Biochemist: The target is the bacterial large ribosomal subunit protein uL18: MKSSKFLARKRRGLKAKYVIKQTNKPRLVVFRSISHIYCQVVQPSSKGDVVIAQASTVEKDLRSKLEGSKVEQAKAIGKLIAERTLNGKVSEIAFDRNGFNYHGRIKALADAAREAGLNF

The starting design is a 72-residue minibinder: MEEEAERVLAEARAQVRLSKEDEEIIAQVKRDVADLAREARREGNEGMVRDAYQFLMQTIRNLAAEAKARQQ

Modelled complex:
Amino acid sequence: MKSSKFLARKRRGLKAKYVIKQTNKPRLVVFRSISHIYCQVVQPSSKGDVVIAQASTVEKDLRSKLEGSKVEQAKAIGKLIAERTLNGKVSEIAFDRNGFNYHGRIKALADAAREAGLNF
Amino acid sequence: MEEEAERVLAEARAQVRLSKEDEEIIAQVKRDVADLAREARREGNEGMVRDAYQFLMQTIRNLAAEAKARQQ
């Protein structure tokens, strides 16, 4: 085998793997306000990001059922987004804290989602 | 980014009938995003402003897609 051909194949493999890790993994994106927490799992596509699962404390069916502190509510949303994402046949995601610090409600959501089966 | 979000909402309303609950969710997310964006701009964090409005637009698109599925 020519060494230049071998090295070119090796570089292409590593570059493709790096790009796939950077661009193709769905992202669990969070957004937090004083009163609510929202999240989406988005899949990159050629036409932009596509939401494959969504959950938030503003959902009508959840508002009457959510109890406890804002942190406990964030845990419930984390479990729910994980269930919805797994139902969509996705288990491996990248967590996108969306500029929020990783503590409090953001951490609670992430921990619950991980416990419910999302890999990140 | 606020102008783009308004265009996304107008397009969604033109293509599908959003339910009252859909409109209430959009209104709440819109208020929350506007409040966060105002705070982020004061701190010079334009990245957070962009990310917040992207989140709003994806919320609108998802609700519109779900509404369209219900009407078929």
């Amino acid at each position: 085998m020519k060494s230049s051909k071998f090295l070119a194949r090796k570089r292409r493999g590593l570059k493709a793997k790096y790009v796939i890790k950077q661009t193709n993994k769905p992202r669990l994106v969070v957004f937090r306000s004083i009163s609510h927490i929202y999240c989406q799992v988005v899949q990159p596509s050629s036409k932009g990001d596509v939401v494959i699962a969504q959950a938030s404390t503003v959902e009508k069916d959840l508002r009457s059922k959510l109890e406890g502190s804002k942190v406990e509510q964030a845990k419930a949303i984390g479990k729910l987004i994980a269930e919805r994402t797994l139902n969509g046949k996705v288990s491996e995601i990248a967590f996108d804290r969306n500029g929020f610090n990783y503590h409090g409600r953001i951490k609670a959501l992430a921990d619950a989602a991980r416990e419910a089966g999302l890999n990140f | 980014m606020e102008e783009e979000a308004e265009r996304v909402l107008a397009e969604a309303r033109a293509q599908v009938r959003l339910s009252k609950e859909d409109e209430e969710i959009i209104a709440q997310v819109k208020r929350d995003v506007a409040d966060l964006a105002r705070e982020a701009r004061r701190e010079g964090n334009e990245g957070m402003v962009r990310d917040a409005y992207q989140f709003l637009m994806q919320t609108i698109r998802n609700l519109a897609a779900e509404a369209k599925a219900r009407q078929q």

Where do they meet?

Structural biologist: Binder helices 2 and 3 lie across target strands carrying V29, F31, Y38, Q40 and V51, and reach the target's loop residues S33, H36, V58 and F100. The structures and binding effects here all come from a prediction model, with none measured in a laboratory.

Biochemist: Each trial makes replacements in the running best, initially the starting binder. What does Q28V do in helix 2?

Structural biologist: It ranks lower. Glutamine touches target H36 and V58, whereas valine reaches only V58. The shorter reach may be the cost, along with valine's weaker preference for helices.

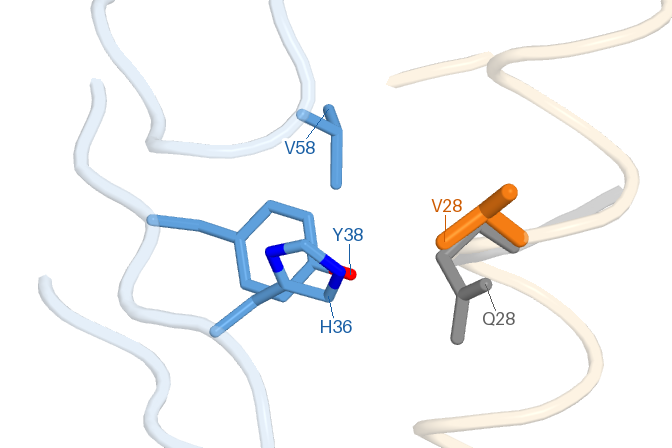
Q28V near target H36, Y38 and V58, with the old side chain gray, the new one orange and target residues blue. These views use one predicted model apiece and draw its polar contacts as dashes; the text goes by what most predictions agree on, which may be fewer bonds.

Biochemist: And M1S, at the binder's N terminus?

Structural biologist: Predicted affinity is essentially unchanged. Neither side chain makes lasting contact with the target from this loop, and M1 stays.

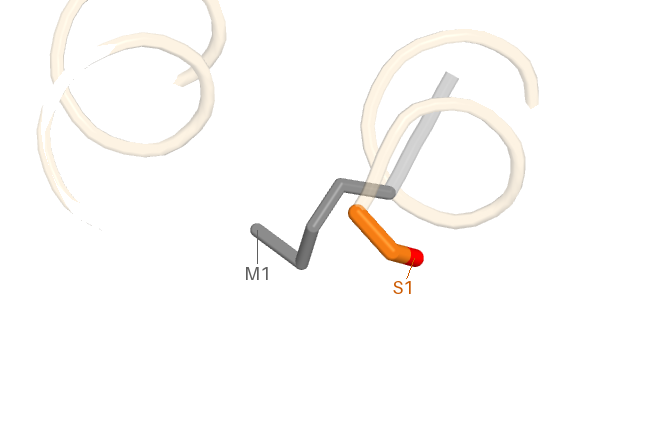
M1S, with no target residue near enough to draw.

Biochemist: What about E21Y in helix 2?

Structural biologist: It ranks about level and is not kept. Both side chains rest against target K60, so a negative charge seems unnecessary for that contact.

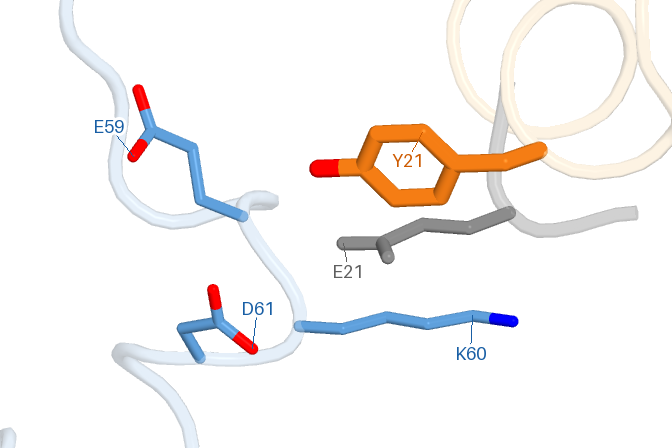
E21Y beside target E59, K60 and D61.

Biochemist: How does L36N fare, further along that helix?

Structural biologist: It scores above the start and becomes the running best. Leucine touches target F31 and F100, while asparagine keeps only F31. A lost contact hardly explains the gain, though a compact polar group may suit this spot better than a hydrophobic one.

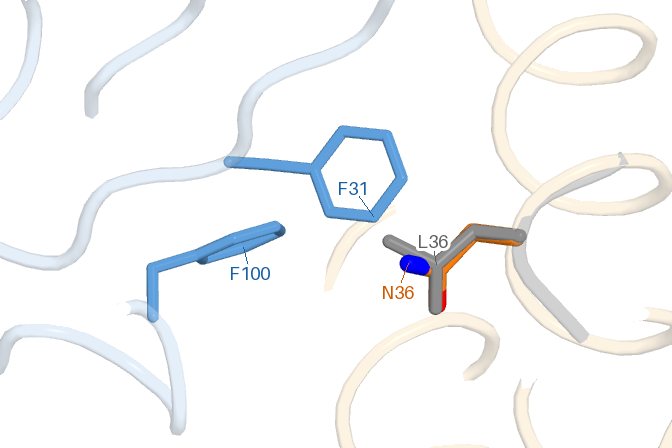
L36N near target F31 and F100, with the old binder overlaid on the new pose.

Biochemist: What happens with N62T in helix 3?

Structural biologist: The ranking holds steady, so N62 stays. Threonine, also small and polar, meets the same target residues, V51 and Q54. Elsewhere, binder Q28 loses touch with target V58.

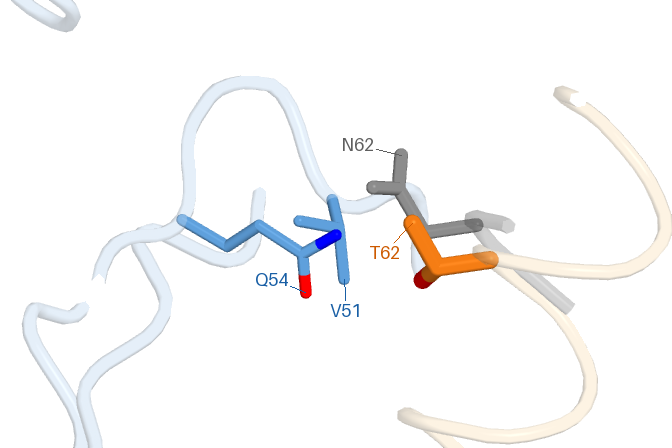
N62T beside target V51 and Q54.

Biochemist: Back in helix 2, what does N36Y do?

Structural biologist: Predicted affinity falls, and N36 is retained. Tyrosine keeps target F31 and reaches F100, while binder M48 loses target G99 and F100. Both leucine and tyrosine rank below asparagine, which suggests that hydrophobic bulk here hinders the surrounding fit.

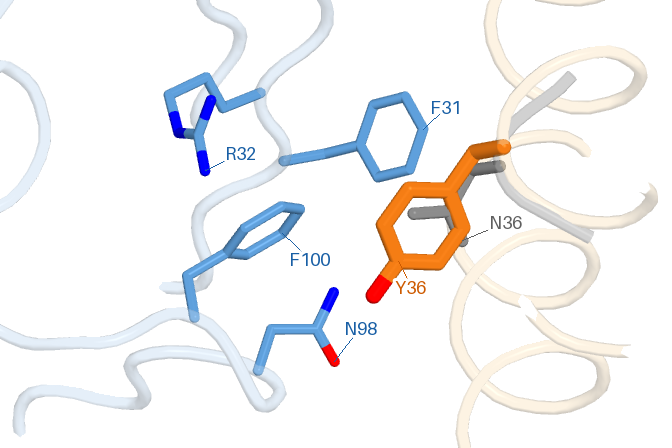
N36Y among target F31, R32, N98 and F100.

Biochemist: Suppose V33S in helix 2 comes with A52F in helix 3?

Structural biologist: The pair scores about the same as the running best and is dropped. Serine largely gives up valine's contact with target F31, while phenylalanine lies against target F31 and N98, where alanine only grazed F31. The binder shifts, forming salt bridges from its E21 and D22 to target R63 and K60, respectively, but losing other contacts. Gains and losses may cancel.

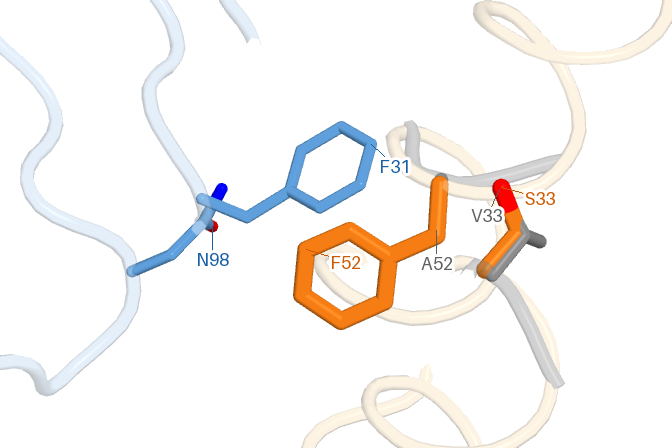
V33S and A52F near target F31 and N98, with the old binder overlaid on the new pose.

Biochemist: How about T59W in helix 3?

Structural biologist: It is computed to be neutral, so T59 remains. Threonine's hydrogen bond to target Q40 gives way to a ring spread across target Y38, Q40, Q54 and S56. Binder E21 and Q28 also lose interactions, perhaps offsetting the added surface.

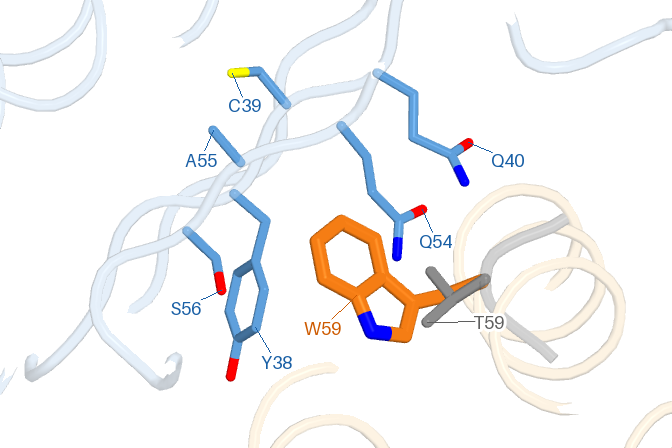
T59W with target Y38, Q40, Q54 and S56.

Biochemist: And G47R, in the same helix?

Structural biologist: This replacement is predicted to boost binding and joins N36 in the running best. Glycine has no stable partner, whereas arginine forms a salt bridge with target D96 and lies against target R27 despite their like charges. The pose shifts, pairing binder E21 with target R63 and binder D22 with target K60. Those pairs also appear in the neutral V33S and A52F trial, so arginine's own contacts seem the likelier cause.

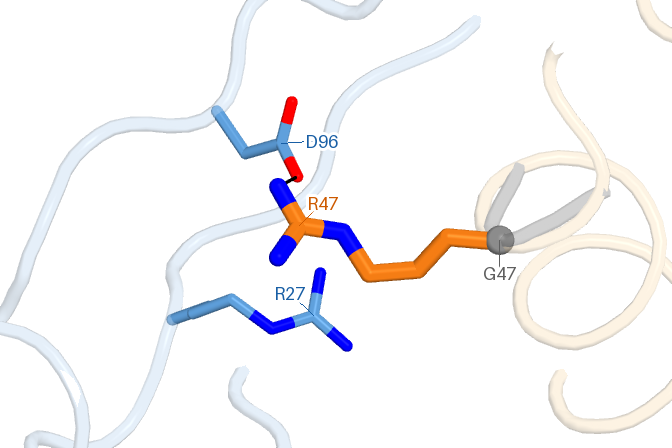
G47R near target R27 and D96, with the old binder overlaid on the new pose.

Biochemist: What comes of E24W in helix 2?

Structural biologist: It scores below the running best. Tryptophan touches target V58 and R63 but cannot reproduce glutamate's salt bridge to R63. The binder moves, gaining contacts along helix 3 while its D22 and I25 lose target K60 and its Q28 loses target H36. The lost charge pairing probably outweighs the new packing.

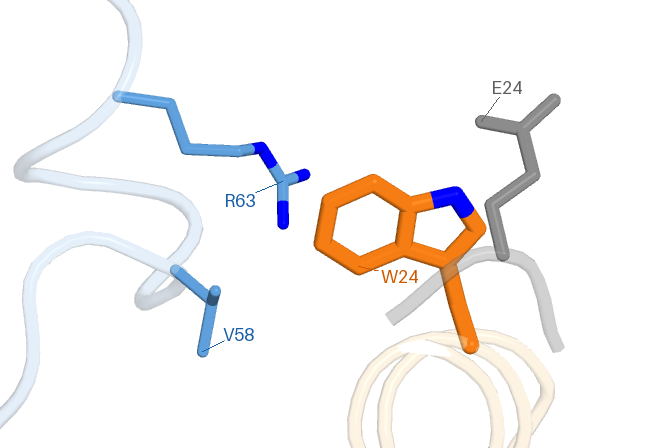
E24W beside target V58 and R63.

Biochemist: What about R47E together with F55L, both in helix 3?

Structural biologist: Together they are computed to be unfavorable. Binder position 47 trades a salt bridge with target D96 for one with target R27. Leucine at 55 still meets target F31, Y38 and Q40 and has a backbone hydrogen bond with target Q54, but loses target C39. The charge reversal, the missing ring or both could be responsible.

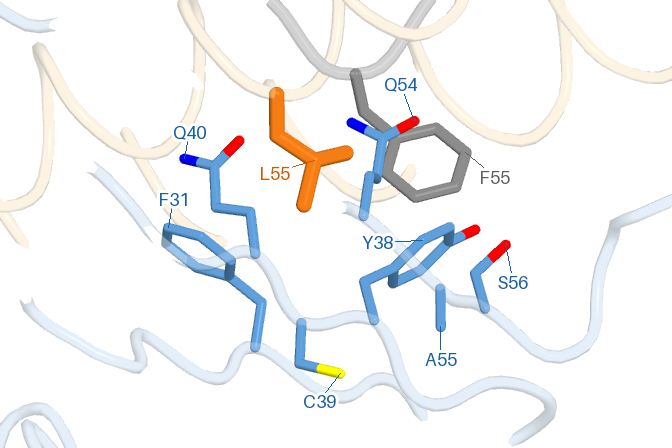
F55L among target F31, Y38, C39, Q40 and Q54.

Biochemist: And A52L with Q54M, also in the binder's helix 3?

Structural biologist: Predicted affinity rises, and both enter the running best. Leucine settles against target F31, which alanine only brushes. Methionine gives up glutamine's hydrogen bond to the target D49 backbone and lies along target D49, V50 and V51. Better hydrophobic coverage of the strands is a plausible reason, but neither replacement can be credited alone.

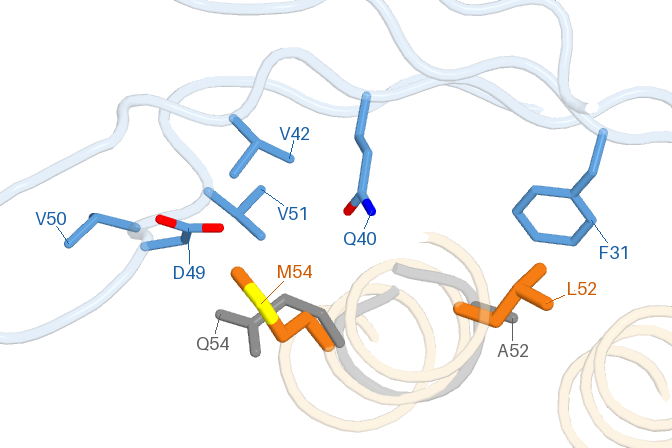
A52L and Q54M with target F31, D49, V50 and V51.

Biochemist: How does A40Y in helix 2 compare?

Structural biologist: It ranks about the same and is left out. Alanine has no consistent target contact, and tyrosine only skims target F100. Binder R47 loses its bridge to target D96, but binder D51 also escapes that residue's like charge, which may compensate.

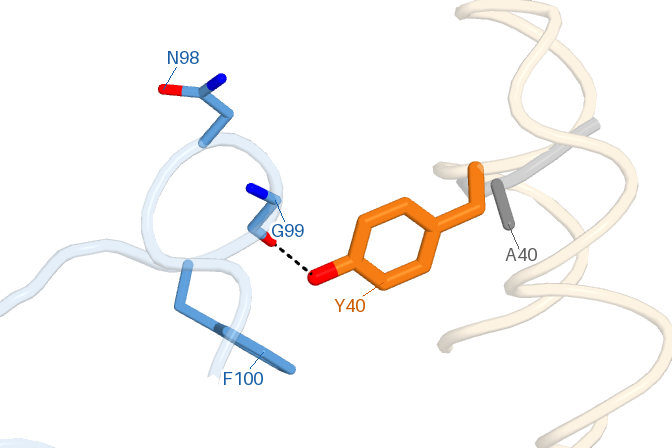
A40Y near target N98, G99 and F100.

Biochemist: What does D51P do in helix 3?

Structural biologist: It is predicted to diminish binding. Proline keeps the contact with target V29 and the backbone hydrogen bond with target Q40, but loses aspartate's salt bridge to target R27. That loss, or proline's tendency to distort helices, may outweigh the relief from like charges at target D49 and D96.

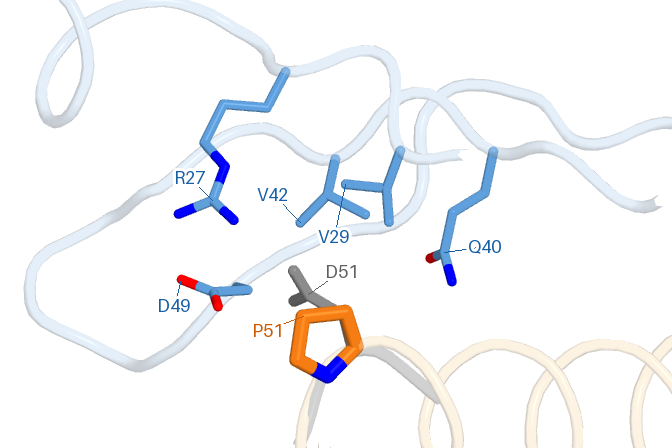
D51P among target R27, V29, Q40, V42 and D49.

Biochemist: And D51Y at the same position?

Structural biologist: That scores level with the running best, so D51 stays. Tyrosine hydrogen-bonds to target R27, keeps target V29 and Q40, and adds target V42. Several changes nearby match those seen with proline, so the difference probably lies in keeping a polar link to R27 or a regular helix.

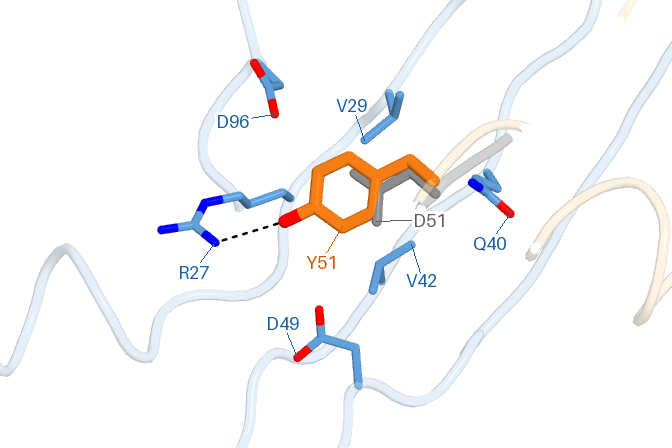
D51Y among target R27, V29, Q40, V42, D49 and D96.

Biochemist: What is the effect of M48F in that helix?

Structural biologist: Predicted affinity hardly moves, and M48 is kept. Both side chains touch target V29, F31 and N98. The ring adds target F100, and binder N45 gains a hydrogen bond to target N98, but methionine apparently covers this patch well enough.

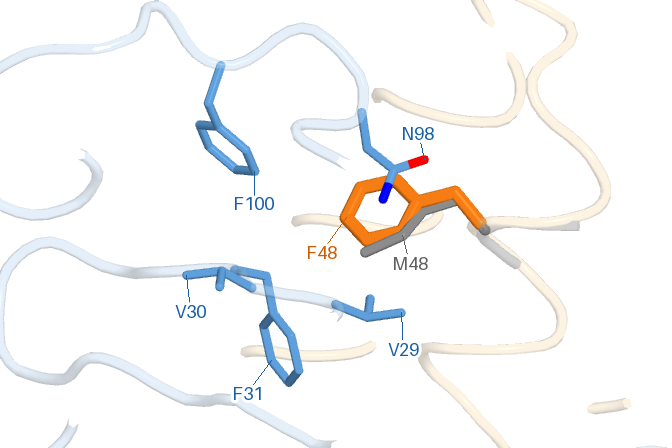
M48F with target V29, F31, N98 and F100.

Biochemist: Which design ranks highest overall?

Structural biologist: The one carrying L36N, G47R, A52L and Q54M, which ranks far higher than the start and has a confidently predicted interface: MEEEAERVLAEARAQVRLSKEDEEIIAQVKRDVADNAREARREGNERMVRDLYMFLMQTIRNLAAEAKARQQ

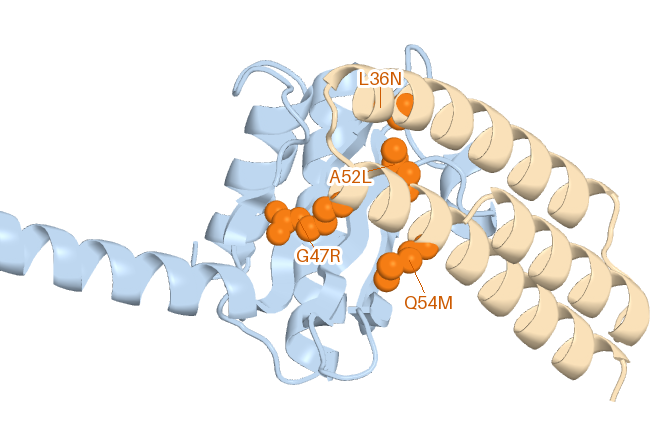
The final complex, with the target pale blue, the binder pale orange and side chains that differ from the start as orange spheres.

Biochemist: So what does this target want from a binder?

Structural biologist: The predictions favor a hydrophobic center. Binder V33, M48, L52 and F55 gather around target F31, with F55 also covering target Y38, while binder M54 lies along target V50 and V51.

Around that center, they favor matched polar groups. Binder D32 hydrogen-bonds to target S33 and Y38, and the compact N36 bonds to the target R32 backbone in the final model. Binder Q28 is long enough to reach target H36. Acidic residues early in helix 2 face target K60 and R63, binder R47 reaches target D96, and either aspartate or tyrosine at binder position 51 engages target R27.

In the binder, the predictions disfavor hydrophobic bulk at 36, valine at 28, tryptophan at 24, proline at 51, and R47E combined with F55L. Larger aromatics at 40, 48 or 59 bring no predicted gain, so simply touching more of the target is not enough.